Side-chain swaps in a nanobody against a Clostridium HNH endonuclease

The starting design is a 122-residue nanobody that sets its three CDR loops and part of its framework against a mostly helical surface of an HNH endonuclease from Clostridium. Every structure and binding effect described here is computed rather than measured.

Target sequence: MSEKYCNECGTSYGVELHHIMSRKQLKPLEDCKHNHVNLCYNHHRDHKTGIHHNRKLYLKYRLIFQNYLEMHLLKDYLTREEIKAVLEIKDKPLDRLLKSITMHKGKYAREDVIIKCMADKKVTEDEILELEL

Starting nanobody: QVQLVESGGGSVQAGGSLRLSCAASGSNFRILVMGWYRQAPGKQRELVAAIREGGSTDYADFVKGRFTISRDNAKNTVYLQMNSLKPEDTAVYYCKAYILTGLLLGLLRDYWGQGTQVTVSS

Here is the predicted structure of the unmutated complex.
């Protein structure tokens, strides 16, 4: 049984994997399953309704990924292995992700990890309010 | 507006037990994570335990099986059962929750309780 359905409308036609944080924005998270969403042509590539051309849809999925990080990275300082368990990526991508983050006594600050996973820009409160309009 | 109300703190001798409660109240909200942090004088605040909507839990290493977090979704309440208390557990314990609010329940905000003192004497 296929488990590939559009997360927006439920169709099984033309469904592709979309990277919430694109490979251009943040290559280390390309295989992070929490950074993936299945979208049909209408919600992925269409020039009017697709996520590449629909700001509300774009912000929605960025917020979904950000909320996942906020909910699972709960310690103020986290070890490499704690971060690996949340992101579920392999060692090489993890090392590349964490390379630019300053360590504090061998641990990574929660907020630095989240910001890095959001390609240095978290969804802001104003952007969240925009989604409700 | 959502409010967190804590209860159950106090003084106990080493080896004793306390049960902390934190109830969320308000309208039109959904709780994704609730948990407890503690801060002793002169120390950084640290996670004690957290429980997610689906029931998964996180515990700090220092808990070592002594504390149990649980959640009553019908009452929007989280409990921290603290057994085998040690003097080093003395701290202000803060309830924290990550809560979805707003018209479409799309705004994730963190909320803190007022803190409750736990004092463990030797």
């Amino acid at each position: 049984m296929s488990e590939k359905y559009c997360n927006e409308c439920g169709t099984s036609y033309g469904v592709e994997l979309h990277h919430i944080m694109s490979r251009k924005q943040l290559k280390p998270l390309e295989d992070c399953k929490h950074n993936h969403v299945n979208l049909c042509y209408n919600h992925h590539r269409d020039h009017k309704t697709g996520i590449h051309h629909n700001r509300k849809l774009y912000l929605k999925y960025r917020l979904i990924f950000q909320n996942y990080l906020e909910m699972h990275l709960l310690k103020d300082y986290l070890t490499r292995e704690e971060i690996k368990a949340v992101l579920e990526i392999k060692d090489k991508p993890l090392d590349r992700l964490l390379k630019s983050i300053t360590m504090h006594k061998g641990k990574y600050a929660r907020e630095d990890v989240i910001i890095k996973c959001m390609a240095d820009k978290k969804v802001t409160e104003d952007e969240i309010l925009e989604l409700e309009l | 507006q959502v409010q967190l109300v804590e209860s159950g703190g106090g003084s106990v001798q080493a080896g004793g037990s306390l049960r902390l409660s934190c109830a969320a109240s308000g309208s039109n909200f959904r709780i994704l994570v609730m948990g407890w942090y503690r801060q002793a004088p002169g120390k950084q605040r640290e996670l004690v335990a957290a429980i997610r909507e689906g029931g998964s839990t996180d515990y700090a290493d220092f808990v070592k099986g002594r504390f149990t977090i649980s959640r009553d979704n019908a009452k929007n309440t989280v409990y921290l059962q603290m057994n085998s208390l040690k003097p080093e557990d003395t701290a202000v314990y803060y309830c924290k929750a990550y809560i979805l609010t707003g018209l479409l329940l799309g705004l994730l905000r963190d909320y803190w309780g007022q803190g409750t003192q736990v004092t463990v004497s030797s």

Numbering runs sequentially along each chain, without an antibody scheme. In CDR1, Leu32 and Val33 rest against target Met71, and Val33 also meets target Leu74. In CDR2, Arg52 lies against target His72 and hydrogen-bonds to the Met71 backbone. Framework Tyr37, Arg45 and Leu47 engage the target's Leu74 to Asp76 stretch. In CDR3, Tyr98 contacts target Leu74 and Arg110, Leu107 meets target Ile128, Leu108 meets target Asn67, and Arg109 pairs with target Glu125. Each variant is compared with the baseline, the best design so far.

What's the verdict on R109K? Favourable: predicted binding improves, and the swap enters the baseline. Lysine keeps this CDR3 position's salt bridge to target Glu125, while binder Leu105 gains contact with target Lys56. The smaller charged group may let the loop settle more comfortably.

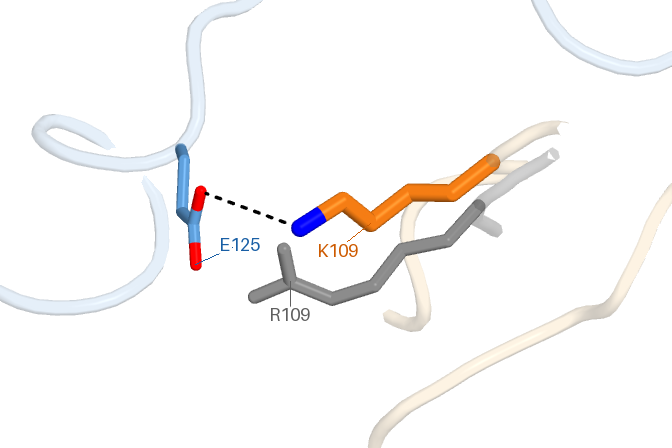
R109K beside target Glu125, with the old side chain gray, the new one orange and the target's residues blue. In every panel, a dashed line is a polar contact in that particular model; the text follows the consensus of the predictions, so the two can differ.

Does the G106L variant bind better or worse than the baseline? Neither; it is predicted to bind about the same and is set aside. In CDR3, glycine's backbone hydrogen bond to target Asn67 gives way to leucine's nonpolar contact with target Leu131. Binder Leu47 also loses target Leu74, and binder Leu105 loses target Lys56 and Lys60, so gains and losses may cancel.

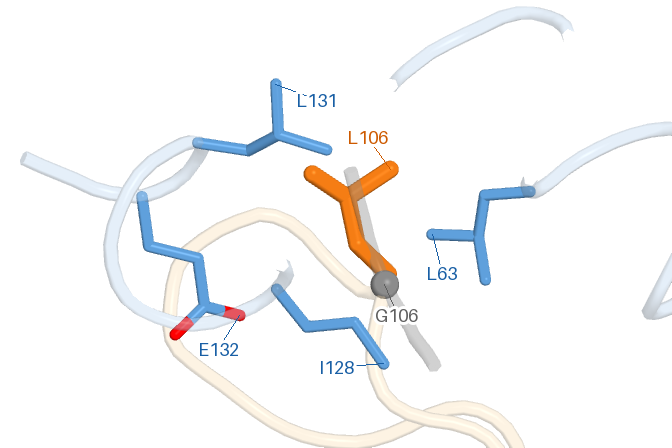
G106L with target Leu63, Ile128, Leu131 and Glu132.

In the model, does V33S tighten or loosen the complex? It loosens it greatly, so valine stays. Binder Val33 nestles against target Met71 and Leu74, whereas the serine variant cannot be placed reliably. A small, polar side chain is probably a poor partner for these two greasy residues.

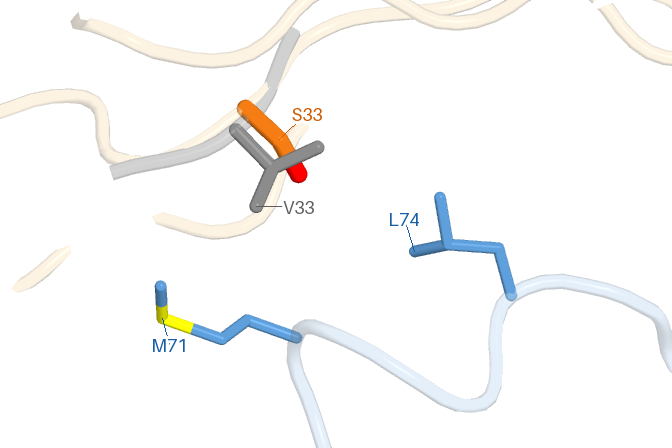
V33S with target Met71 and Leu74.

How does V33T/L107D fare? Very unfavourably, with far weaker predicted binding, and neither swap is kept. In the baseline, binder Val33 covers target Met71 and Leu74, and binder Leu107 lies against target Glu125 and Ile128. The variant has no dependable docked arrangement. Threonine brings a hydroxyl to a nonpolar patch and aspartate brings negative charge toward a glutamate, so either or both could be responsible.

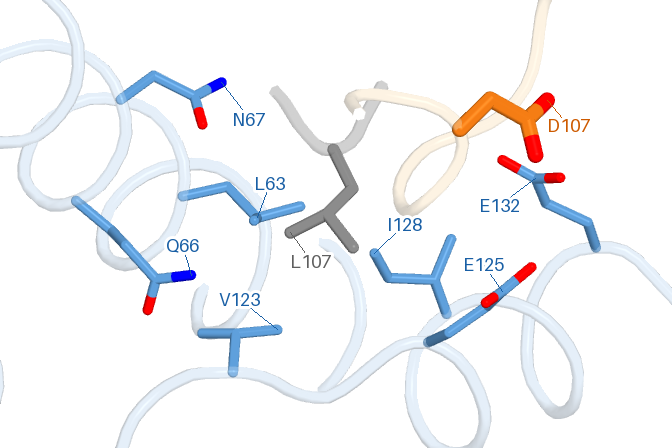
L107D overlaid on the earlier design's pose, with target residues including Glu125, Ile128 and Glu132.

Would V33G/L105I bind better or worse than the baseline? Worse; predicted binding drops, and the pair is discarded. Binder Gly33 only grazes target Met71 and no longer reaches Leu74. In CDR3, Ile105 keeps leucine's contacts with target Lys56, Lys60 and Ile128 but loses Leu59. Elsewhere, binder Asp58 and Tyr98 pick up target Leu74 and Met71 respectively, and binder Lys96 nears the similarly charged target Arg110. Lost nonpolar contact is a plausible cause, though the swaps' effects cannot be separated.

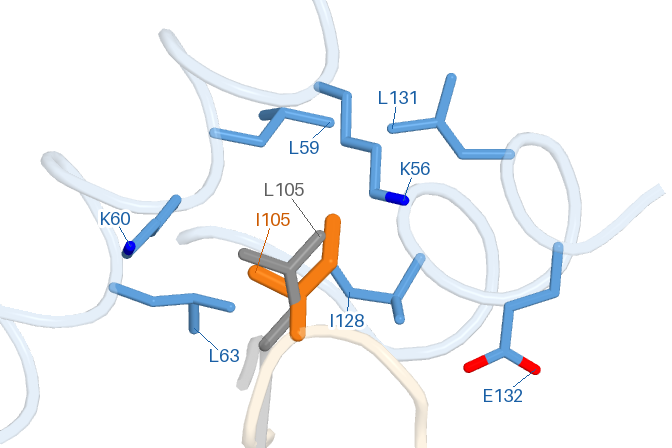
L105I with target residues including Lys56, Leu59, Lys60 and Ile128.

Does L107E tighten or loosen the modelled complex? It loosens it sharply, and the baseline stands. Binder Leu107 leans on target Glu125 and Ile128, but with glutamate there the model finds no convincing fit. This single swap suggests that the acidic target helix repels a negative side chain.

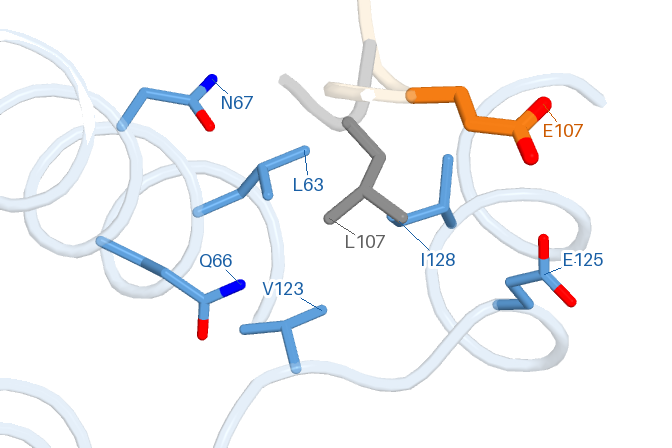
L107E with target residues including Leu63, Glu125 and Ile128.

What's the verdict on L32M/K109R? Neutral: predicted binding is essentially unchanged, and the pair is not adopted. Binder Met32 touches target Met71 as leucine does, and the restored Arg109 bridges to target Glu125 as lysine does. Since the second swap undoes an earlier gain, the two may offset each other.

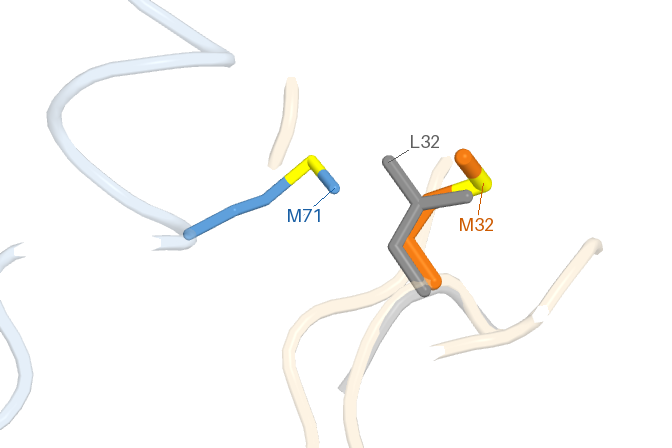
L32M with target Met71.

Is the L100R variant a better or worse binder? Neither, by the prediction, so leucine stays. This CDR3 leucine only brushes target Asn67, and arginine finds no lasting partner. Binder Leu108 loses its backbone hydrogen bond to Asn67 at no evident cost. Position 100 seems to contribute little in this arrangement.

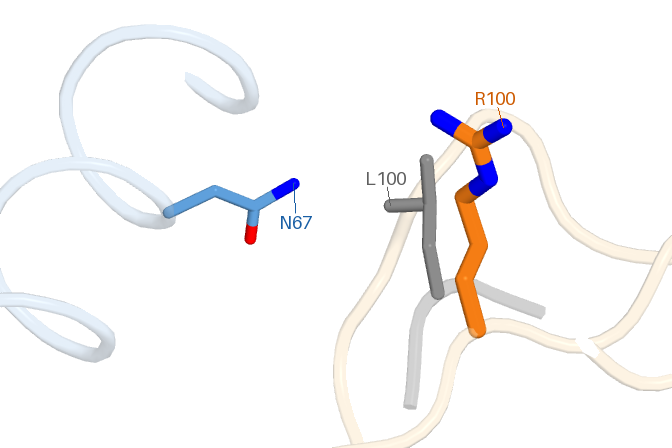
L100R with target Asn67.

Is the computed complex tighter or looser with R52N? Far looser, and the swap is dropped. Binder Arg52 hydrogen-bonds to the backbone of target Met71 and lies along His72, while the asparagine variant has no trustworthy placement. Asparagine can also donate hydrogen bonds, but it is probably too short to do both jobs.

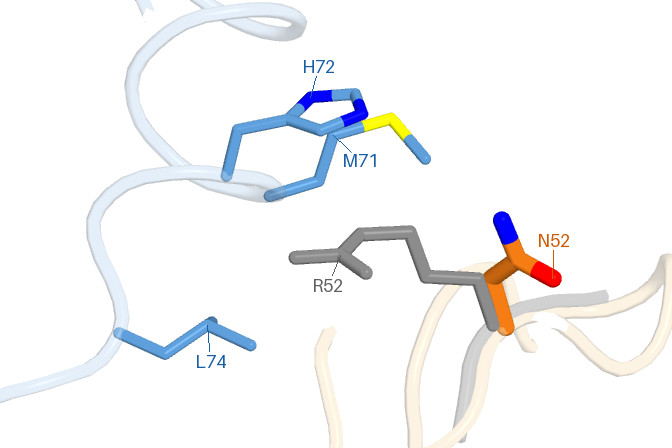
R52N overlaid on the earlier design's pose, with target Met71, His72 and Leu74.

How does R52Q/Y98W turn out? Unfavourably, with much weaker predicted binding, so the baseline holds. Binder Gln52 loses the hydrogen bond to target Met71 and only skims His72. Binder Trp98 spreads over target Glu70, Met71 and Leu74, where tyrosine meets just Leu74. The nanobody shifts: its Tyr37 and Gln44 gain contacts, but Val33 leaves target Leu74, Leu105 leaves target Lys56 and Lys60, and Lys96 approaches target Arg110. Blaming the loss of arginine would fit R52N, although the bulky tryptophan may contribute.

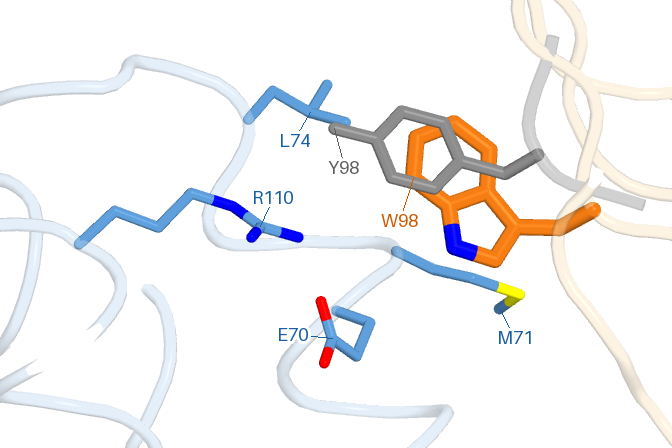
Y98W with target Glu70, Met71, Leu74 and Arg110.

Would a variant with only the L32M swap bind better or worse than the baseline? Better; predicted binding improves, and the swap joins R109K in the baseline. Both side chains rest on target Met71, so the contacts don't explain the gain. Flexible, unbranched methionine may simply fit more easily. The result supports the idea that K109R masks this benefit in the earlier pair.

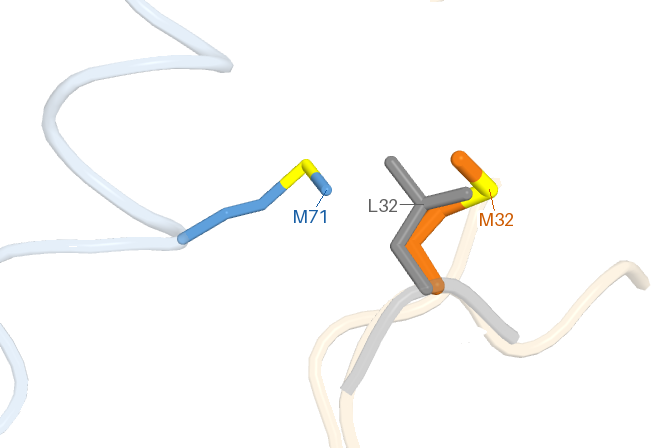
L32M beside target Met71.

On this baseline, does G106L tighten or loosen the complex? Neither; modelled binding is about the same, and glycine stays. This time leucine preserves the backbone hydrogen bond to target Asn67. Binder Leu103, Leu104 and Leu108 gain contacts with target Glu132, Leu131 and Glu70 respectively, while binder Leu107 loses target Glu125. Extra contacts need not mean stronger predicted binding.

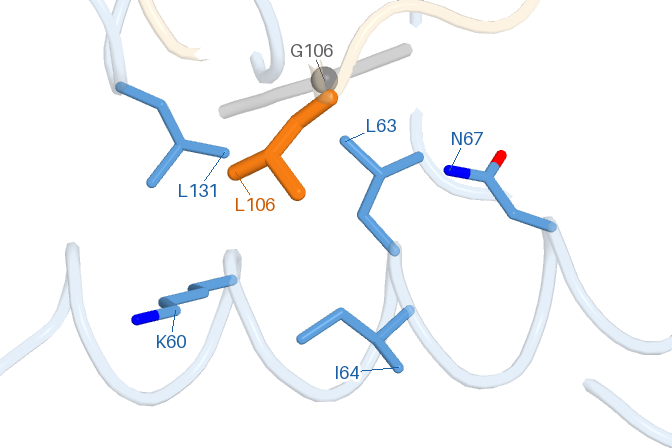
G106L with target Lys60, Leu63, Ile64, Asn67 and Leu131.

What's the verdict on Y98R/L107R? Favourable: computed binding improves, and both CDR3 swaps are carried forward. Binder position 107 trades leucine's contacts with target Leu63 and Glu125 for salt bridges to Glu125 and Glu132, still touching Ile128. Binder Tyr98 meets target Leu74 and hydrogen-bonds to Arg110, whereas Arg98 bonds to the backbone of target Glu70 and rests on Met71, close to the like charge of Arg110.

The nanobody also repositions. Its Arg52 and Glu53 gain hydrogen bonds to target His72, and Arg52 reaches target Leu74. Its Met32, Tyr37 and Arg45 lose their respective links to target Met71, Leu74 and Asp76. Charge pairing at position 107 is an appealing explanation given L107E, but neither arginine is tested alone.

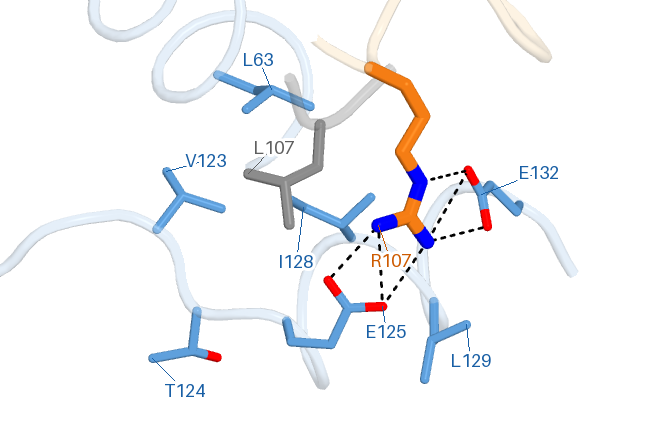
L107R with target residues including Leu63, Glu125, Ile128 and Glu132.

Would the D58G variant bind better or worse? Far worse, according to the prediction, so aspartate stays. Asp58 in CDR2 sits near target Glu82, another negative charge, yet replacing it leaves no reliable binding arrangement. That contact does not explain the result. Glycine might make this part of the nanobody too flexible.

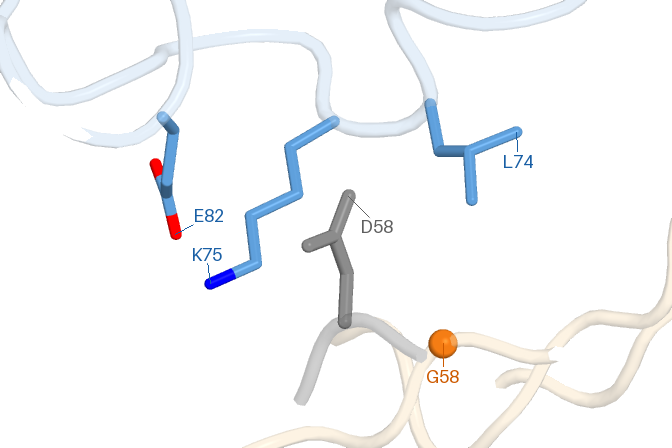
D58G with target Leu74, Lys75 and Glu82.

Does G106F tighten or loosen the modelled complex? Neither appreciably, and it is not kept. Binder Phe106 retains glycine's backbone hydrogen bond to target Asn67 and adds contacts with target Lys60, Leu63 and Leu131. There appears to be room for a ring but little reward for it.

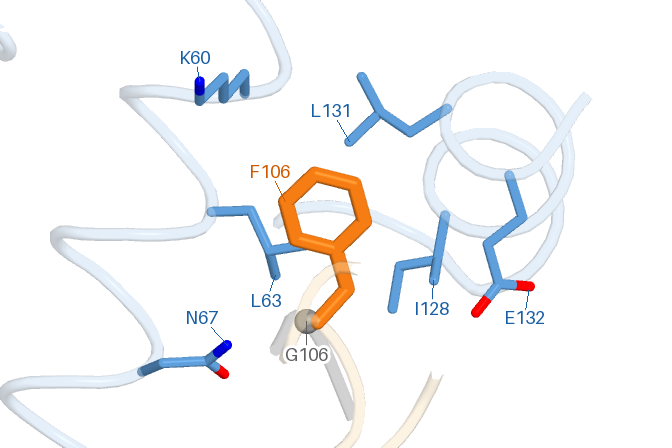
G106F with target residues including Lys60, Leu63, Asn67 and Leu131.

The best design overall is L32M/Y98R/L107R/R109K, which has a confidently modelled interface and is predicted to bind far better than the start.

Final nanobody: QVQLVESGGGSVQAGGSLRLSCAASGSNFRIMVMGWYRQAPGKQRELVAAIREGGSTDYADFVKGRFTISRDNAKNTVYLQMNSLKPEDTAVYYCKARILTGLLLGRLKDYWGQGTQVTVSS

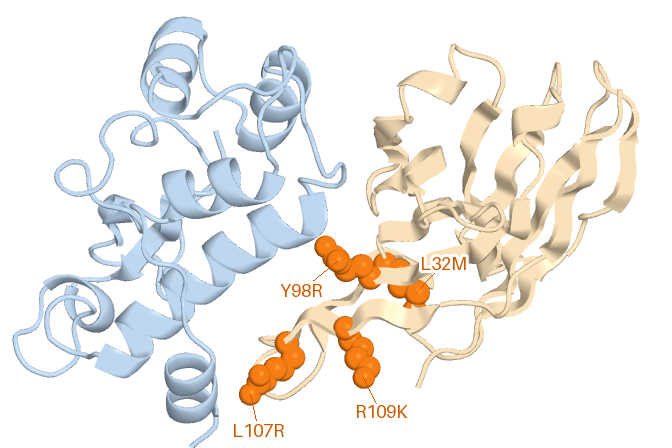
The whole final complex, with the target pale blue, the binder pale orange and side chains that differ from the start as orange spheres.

The predictions favour a binder that covers the target's Met71, His72 and Leu74 patch, using nonpolar Val33 and the long, hydrogen-bonding Arg52. They also favour binder Arg98 and Arg107 as a pair, the first reaching the backbone of target Glu70 and the second the target's acidic Glu125 and Glu132. Binder Met32 and Lys109 each improve predicted binding when introduced, though neither is among the final interface contacts. Binder position 106 offers its backbone to target Asn67, and glycine serves as well there as larger residues.

The changes to avoid in the binder are a small or polar residue at 33, a shorter side chain at 52, negative charge at 107 and glycine in place of Asp58.